# A nanobody against a dinitrogenase iron-molybdenum cofactor protein

The starting design is a 114-residue nanobody (VHH) that meets its target, a dinitrogenase iron-molybdenum cofactor protein from Eubacteriales, with all three CDR loops and part of its framework. All structures and outcomes here are computed predictions, judged at the binding interface, and none is measured.

Target sequence: MKVAVPSEGSNICTHFGHCESFTIAEVEDGKVLNKKVLDAPPHEPGLLPRLLAGEGVNVVIAGGMGSRAQDLFAQQNIKVISGASGPIDDALVAFIKGILKTGPNVCDH

Starting design: QVQLVETGGGLVQPGGSLRLSCTASGFTFSIKFMTWYRQAPGKQRELVAVIDNDGDWTNYTDSVRGRFTISRDNTKNMVYLQMNSLKPEDTAVYYCNVIAPSSWGQGTQVTVSS

Predicted structure:
């Protein structure tokens, strides 16, 4: 399945609305198989969720995300895991293992 | 040792239904996302459906949306795929899967033909 991470260099972007890019990773067989980086699209309501859905993304791992943005992802059937931080590759490995740490207000517990 | 055992495949006419079952063992099932994949002859394995650890969120590939339903029972370590309105294009071997630890079962054959 495919996971997207809002990115600032090699780290999870802390401010969803100002991210440089999105890293899309295919995860299978305990591994990150394919990574690609997409430049952040224009700031237009619902555009990014639709683009990521078109890429076949199922999950977004983000640092912080406002409730309006989370609703737009939910409309595309994309699960948001918010409150993540640090290196993108560490978050992907933690997600694969089912041990991804998140902030206290994440809805995935 | 991780094991995934798929059952419930068979031969069915177009418009028919099947319910696939997957029994999982050898890992902590209740903390893992589970998936169904399928592989038609001469094709790459493709994602069909995904379900989160609690079963509160699901998603599907576009070609099965509205026809297939993924579900899970964490008390039995089982994941299911209810397949309705089956089409010849759904003919494939179906596999349940967990991203890690890496393991693939034998799959279960679904054949949709008149």
């Amino acid at each position: 399945m495919k996971v997207a991470v809002p990115s600032e260099g090699s780290n999870i972007c802390t401010h969803f609305g100002h991210c440089e890019s999105f890293t899309i990773a295919e995860v299978e067989d305990g591994k990150v198989l394919n990574k690609k980086v997409l430049d952040a699209p224009p700031h237009e309501p619902g555009l990014l969720p639709r683009l990521l859905a078109g890429e076949g993304v199922n999950v977004v791992i983000a640092g912080g995300m406002g409730s309006r943005a989370q609703d737009l992802f939910a409309q595309q059937n994309i699960k948001v895991i918010s409150g993540a931080s640090g290196p993108i590759d560490d978050a992907l490995v933690a997600f694969i293992k089912g041990i991804l740490k998140t902030g206290p207000n994440v809805c995935d517990h | 040792q991780v094991q995934l055992v798929e059952t419930g495949g068979g031969l069915v006419q177009p418009g028919g239904s099947l319910r696939l079952s997957c029994t999982a063992s050898g890992f902590t099932f209740s903390i893992k996302f589970m998936t169904w994949y399928r592989q038609a002859p001469g094709k790459q394995r493709e994602l069909v459906a995904v379900i989160d650890n609690d079963g509160d969120w699901t998603n599907y590939t576009d070609s099965v949306r509205g026809r297939f339903t993924i579900s899970r029972d964490n008390t039995k370590n089982m994941v299911y795929l209810q397949m309705n309105s089956l089409k010849p294009e759904d003919t494939a071997v179906y596999y349940c899967n967990v991203i890690a630890p890496s393991s693939w079962g034998q799959g279960t054959q679904v054949t949709v033909s008149s």

Numbering is sequential along each chain and follows no antibody scheme. In CDR1, the binder's Phe33 lies against target Met1, Lys79 and Phe95, while Lys32 reaches the backbone of target Lys97. In CDR2, Asp52 forms a salt bridge with target Lys79, and Trp57 and Asn59 meet the target loop around Asn77. In CDR3, Ile99 and Ala100 touch target Ile96, on a helix, while Ser102 and framework Trp104 hydrogen-bond to target Asp29. The binder's Tyr37, Leu47 and Val50 gather around target Met1.

## CDR2 and CDR3 against the target's loops

The first design carries Trp57→Lys. The tryptophan lies across target Asn58, Asn77, Ile78 and Lys79 and hydrogen-bonds to the Asn77 backbone. This is a much poorer predicted binder than the start, which remains the incumbent, the best design so far and the base for each new mutation. No reliable pose emerges, so the new contacts are unknown. Lysine probably fails to replace the broad ring, and it brings positive charge near target Lys79.

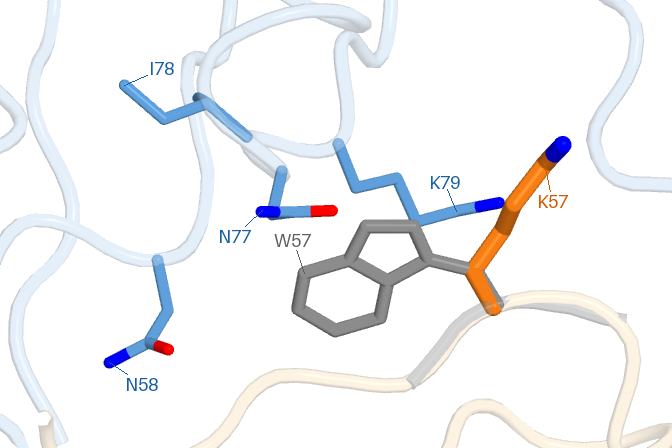
Trp57→Lys, overlaid on the incumbent's pose, with the old side chain gray, the new one orange, and target Asn58, Asn77, Ile78 and Lys79 blue. Dashes in these pictures mark polar contacts in a single prediction; some don't hold up in repeat predictions, and the text doesn't count them.

Ser102→Thr alters a serine that touches and hydrogen-bonds to target Asp29. The design is a poorer predicted binder, and its placement is uncertain. Threonine keeps the hydroxyl, so its branched shape may be the difficulty.

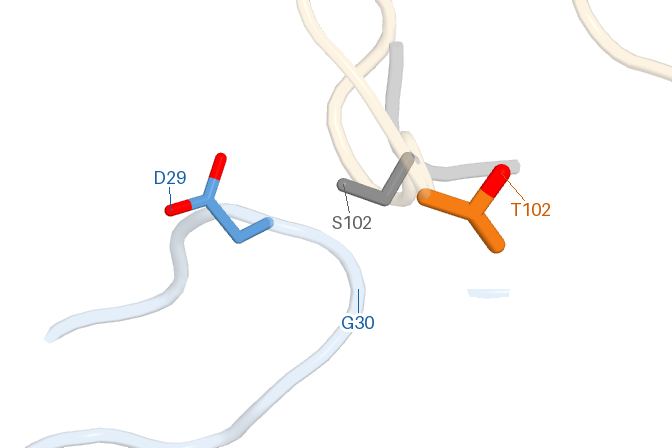
Ser102→Thr beside target Asp29 and Gly30.

Ile99→Val shortens a residue that rests against target Met1 and Ile96 and shares a backbone hydrogen bond with target Gly30. The result is a poorer predicted binder with no dependable pose. Losing a carbon plausibly leaves this hydrophobic contact underfilled.

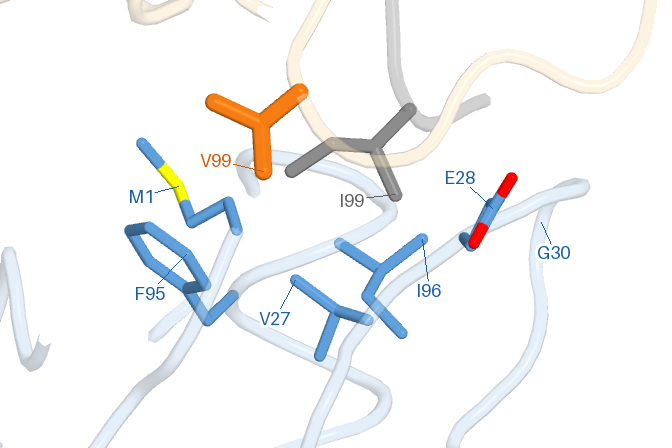
Ile99→Val with target Met1, Gly30, Phe95 and Ile96.

Asn53→Leu changes a CDR2 residue that has no consistent contact with the target. It gives a poorer predicted binder that cannot be placed with confidence. The contacts do not explain this loss.

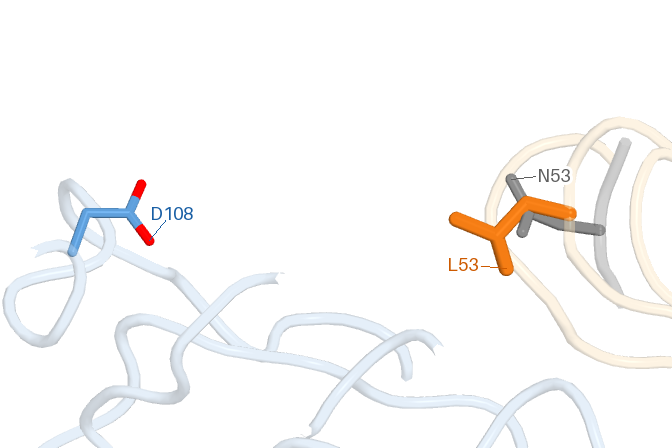
Asn53→Leu, shown with target Asp108.

## The surface around target Met1

Phe33→Ala removes the ring that meets target Met1, Lys79 and Phe95. This design is a poorer predicted binder. Its pose is unresolved, but a methyl group presumably covers little of the surface that the ring buries.

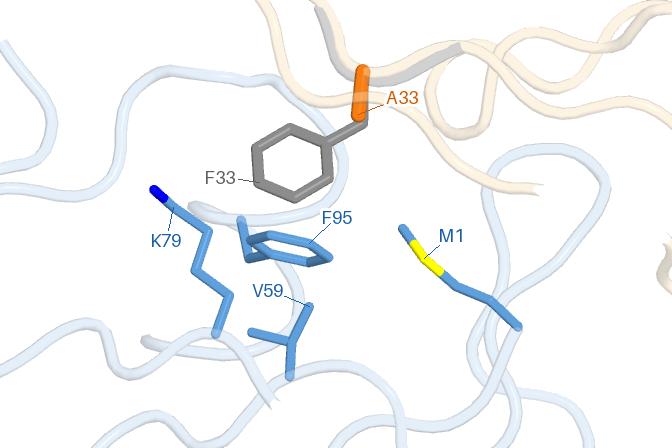
Phe33→Ala, overlaid on the incumbent's pose, with target Met1, Val59, Lys79 and Phe95.

Val50→His replaces a small hydrophobic side chain tucked against target Met1 and Asn58. A much poorer predicted binder results, without a trustworthy pose. Histidine may be too bulky or too polar for the space.

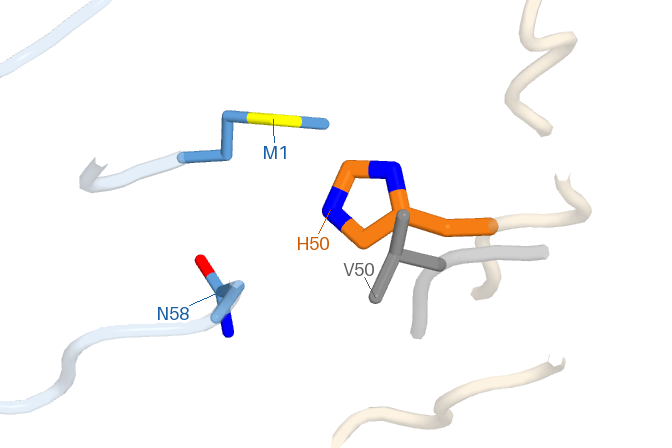
Val50→His next to target Met1 and Asn58.

Ile99→Pro returns to the residue that touches target Met1 and Ile96 and pairs with the Gly30 backbone. The design is a much poorer predicted binder, and its contacts cannot be assigned. Proline has no backbone NH and restricts the chain's shape, so it could disturb both the pairing and the hydrophobic fit.

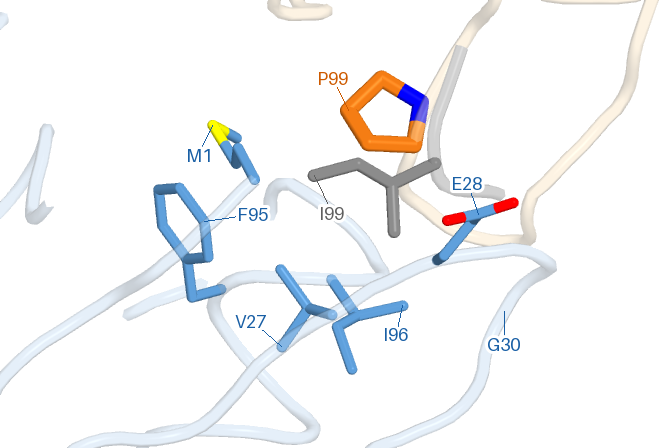
Ile99→Pro, overlaid on the incumbent's pose, with target Met1, Gly30, Phe95 and Ile96.

The next design combines Asp54→Lys and Ser102→Arg. Asp54 has no regular target partner, whereas Ser102 hydrogen-bonds to target Asp29. Together they make a much poorer predicted binder with no settled pose. The shift toward positive charge may be unfavorable, but neither mutation can be blamed alone.

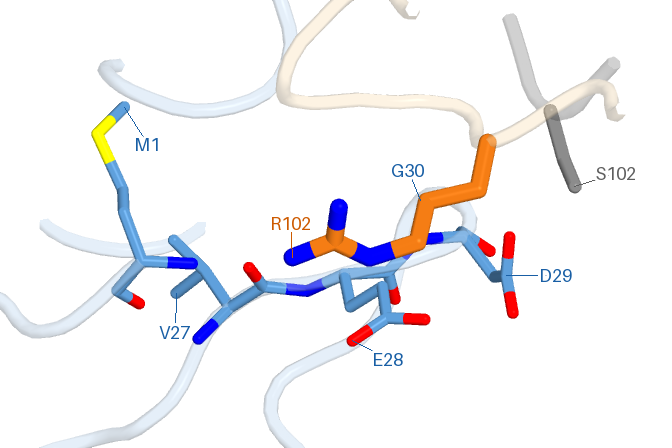
Ser102→Arg, overlaid on the incumbent's pose, near target Glu28, Asp29 and Gly30.

Phe33→Trp enlarges the ring that faces target Met1, Lys79 and Phe95. It yields a poorer predicted binder whose position is unclear. Being aromatic is apparently not enough, and the larger ring may fit awkwardly.

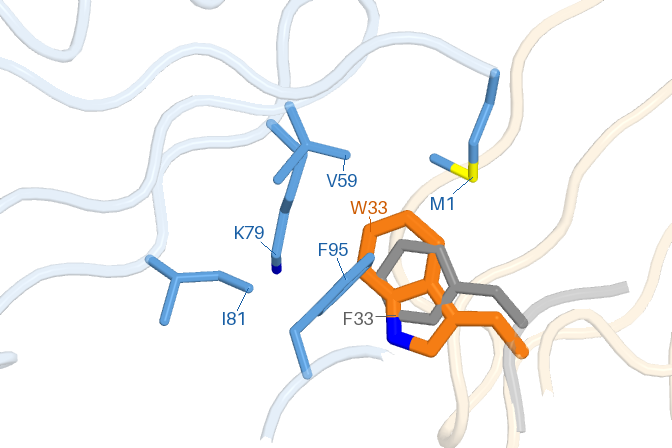
Phe33→Trp among target Met1, Val59, Lys79, Ile81 and Phe95.

Phe33→Glu puts an acid where the ring meets those same residues. This is a much poorer predicted binder, again lacking a reliable pose. Any attraction to target Lys79 is probably outweighed by the cost of burying a charge beside target Met1 and Phe95.

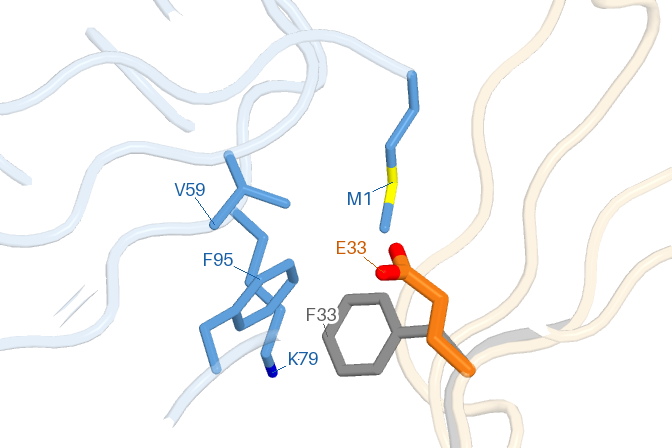
Phe33→Glu, overlaid on the incumbent's pose, with target Met1, Val59, Lys79 and Phe95.

Phe33→Val offers that patch a short, branched hydrophobic side chain. The design is a much poorer predicted binder and has no clear placement. Because the smaller alanine costs less, lost volume is unlikely to be the whole reason, and branching next to the backbone may also matter.

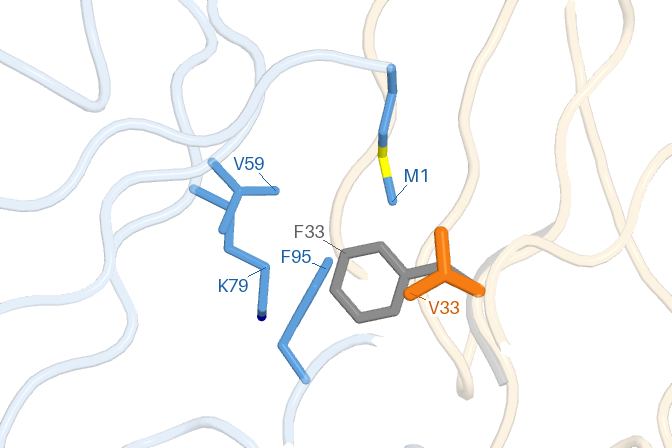
Phe33→Val, overlaid on the incumbent's pose, with target Met1, Val59, Lys79 and Phe95.

## The target helix at Lys97

Lys32→Tyr and Ile99→Phe arrive together, still on the starting design. Lys32 hydrogen-bonds to the backbone of target Lys97, and Ile99 meets target Met1, Ile96 and Gly30. The pair gives a comparable predicted binder and is not kept. Both new residues preserve the old interactions, while Tyr32 also leans on target Lys97 and Gly98, and Phe99 reaches target Phe95. Either the added contact is worth little, or one mutation offsets the other.

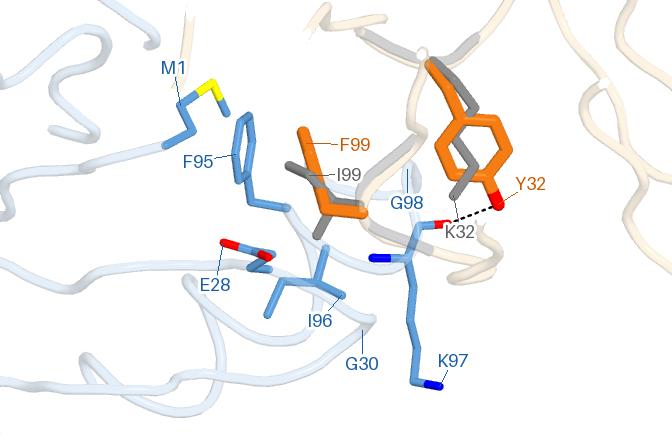
Lys32→Tyr and Ile99→Phe with target Met1, Gly30, Phe95, Ile96, Lys97 and Gly98.

Lys32→Leu changes only the lysine that bonds to the backbone of target Lys97. This design is a much better predicted binder and becomes the incumbent. Leu32 rests against target Lys97 without the hydrogen bond, and binder Ile99 now touches target Phe95. A likely reason is that nonpolar contact replaces a positive charge close to another lysine. Tyrosine also removes that charge, but its bulk or its companion mutation may mask the benefit.

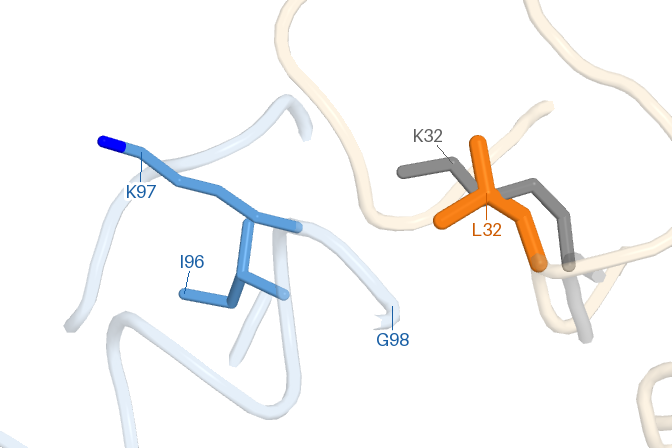
Lys32→Leu beside target Ile96, Lys97 and Gly98.

## CDR3 and the target's Asp29 loop

With Leu32 carried forward, Ser102→Lys replaces the serine that hydrogen-bonds to target Asp29. The outcome is a much poorer predicted binder, with no pose firm enough to show a salt bridge. Like the arginine design, it suggests that a long, positive side chain fits badly here despite the nearby acid.

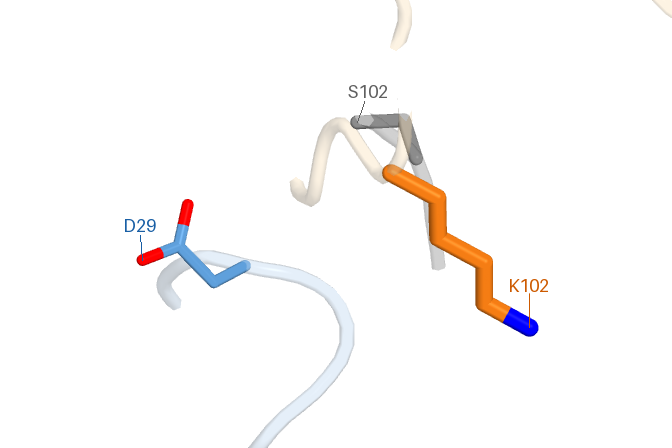
Ser102→Lys near target Asp29.

Pro101→Val changes a proline that touches target Gly30 in the incumbent. It produces a better predicted binder, so Val101 joins Leu32. The valine only grazes target Asp29 and Gly30. Meanwhile, binder Tyr37 loses its hydrogen bond to the target Met1 backbone, Val50 loses contact with Met1, and Ser102 loses its bond to Asp29. These contacts do not account for the gain, though removing proline may let CDR3 settle more comfortably.

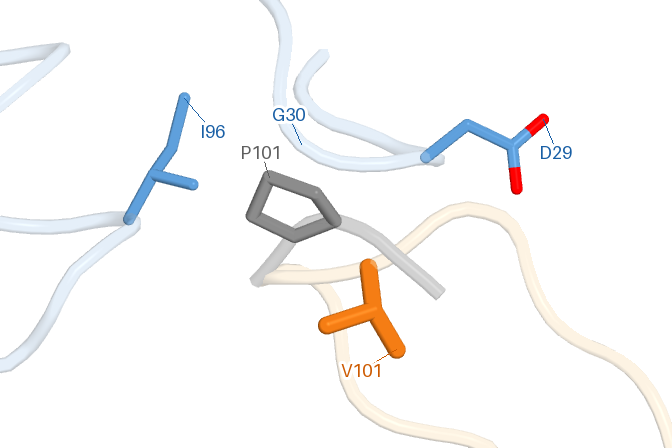
Pro101→Val with target Asp29, Gly30 and Ile96.

Val101→Ala trims the valine that brushes target Asp29 and Gly30. The design is about as good a predicted binder as the incumbent, and Val101 stays. Alanine makes similarly faint contact, which supports the idea that removing proline matters more than adding valine.

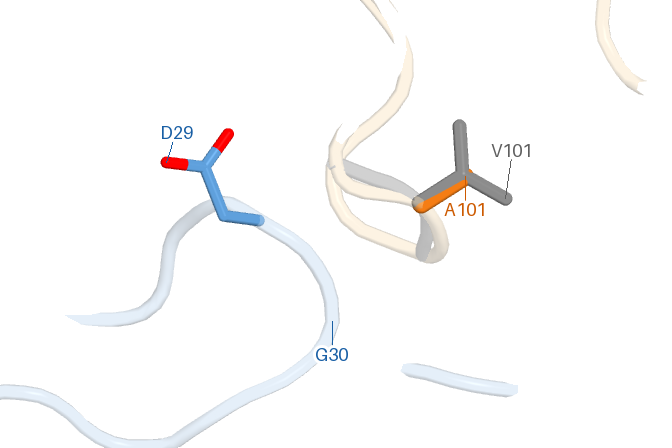
Val101→Ala beside target Asp29 and Gly30.

## The central patch and its polar rim

Phe33→Ile replaces a ring that now contacts target Val59 as well as Met1, Lys79 and Phe95. This is a much poorer predicted binder, and its pose is uncertain. As with valine, a branched aliphatic side chain seems unable to stand in for the flat ring.

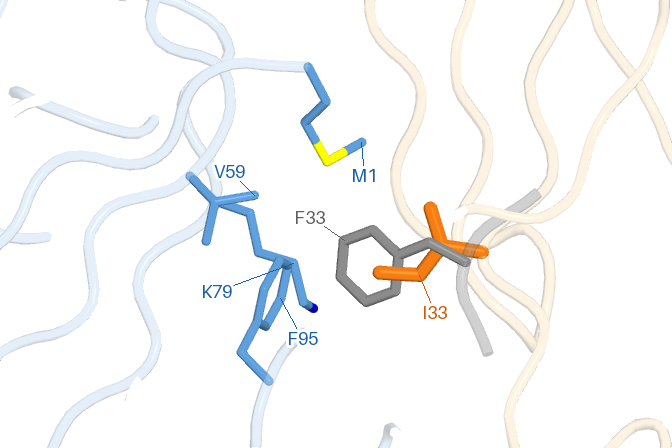
Phe33→Ile among target Met1, Val59, Lys79 and Phe95.

Leu32→Gln and Ser102→Glu change residues that lie against target Lys97 and Asp29, respectively. The combination is a better predicted binder and becomes the incumbent. Gln32 hydrogen-bonds to the backbone of target Lys97, Glu102 touches target Asp29 despite their like charges, and binder Ala100 loses contact with target Ile96. Glutamine may help by restoring the original hydrogen bond without lysine's charge. Neither mutation is tested alone, however, so Glu102 could be helpful, neutral or a tolerated cost.

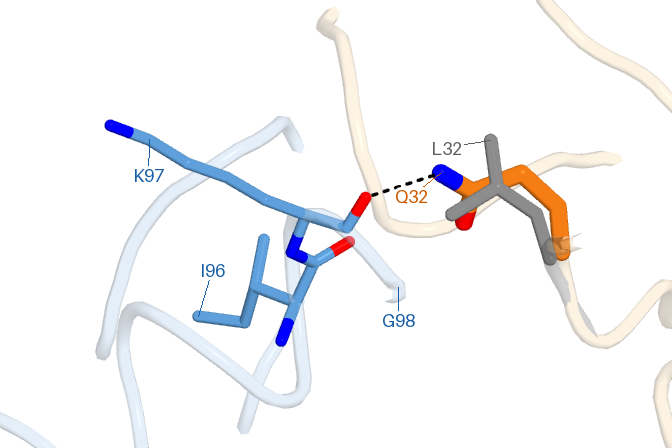
Leu32→Gln with target Ile96, Lys97 and Gly98.

Phe33→Leu is paired with Asn59→Leu. In the incumbent, Phe33 meets target Met1, Lys79 and Phe95, while Asn59 touches target Asn77 and hydrogen-bonds to its backbone and to target Asn58. The design is a much poorer predicted binder that cannot be reliably positioned. Losing the ring, the hydrogen bonds or both could be responsible.

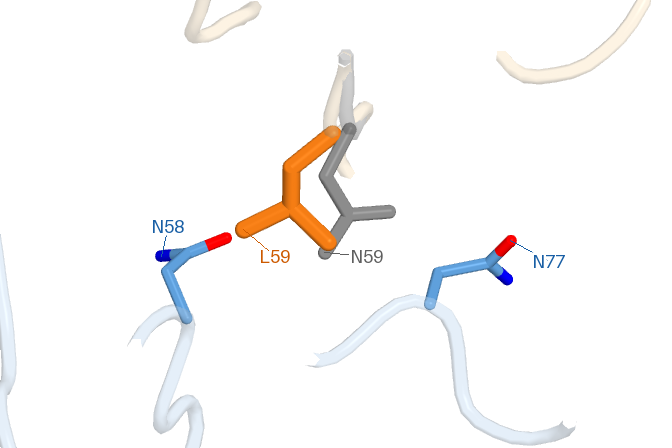
Asn59→Leu, overlaid on the incumbent's pose, beside target Asn58 and Asn77.

## The whole interface

The best design overall carries Lys32→Gln, Pro101→Val and Ser102→Glu. It is a much better predicted binder than the start, and its interface is modelled with confidence.

Final design: QVQLVETGGGLVQPGGSLRLSCTASGFTFSIQFMTWYRQAPGKQRELVAVIDNDGDWTNYTDSVRGRFTISRDNTKNMVYLQMNSLKPEDTAVYYCNVIAVESWGQGTQVTVSS

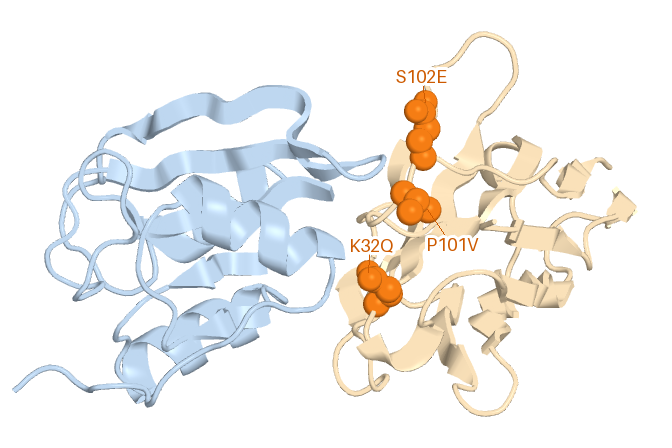
The final complex, with the target pale blue, the binder pale orange, and the changed side chains Gln32, Val101 and Glu102 as orange spheres.

The predictions favor a closely fitted hydrophobic center over target Met1, Phe95 and Ile96. Binder position 33 prefers phenylalanine to every alternative tried, and position 50 prefers valine to histidine. Position 99 appears to need a hydrophobic side chain at least as large as isoleucine, with a backbone able to pair with target Gly30.

Around that center, the favored designs keep Trp57 and Asn59 against the target's Asn77 loop, along with Asn53, whose role is unexplained. They also retain Asp52 at target Lys79 and Trp104 at target Glu28 and Asp29, although no mutation tests these two.

At the rim, the predictions favor an uncharged leucine or glutamine at binder position 32, and valine or alanine over proline at 101. Position 102 accepts serine, or glutamate when accompanied by Gln32. The changes they disfavor are threonine or a positive side chain at 102, lysine at 57, valine or proline at 99, and giving up the phenyl ring at 33.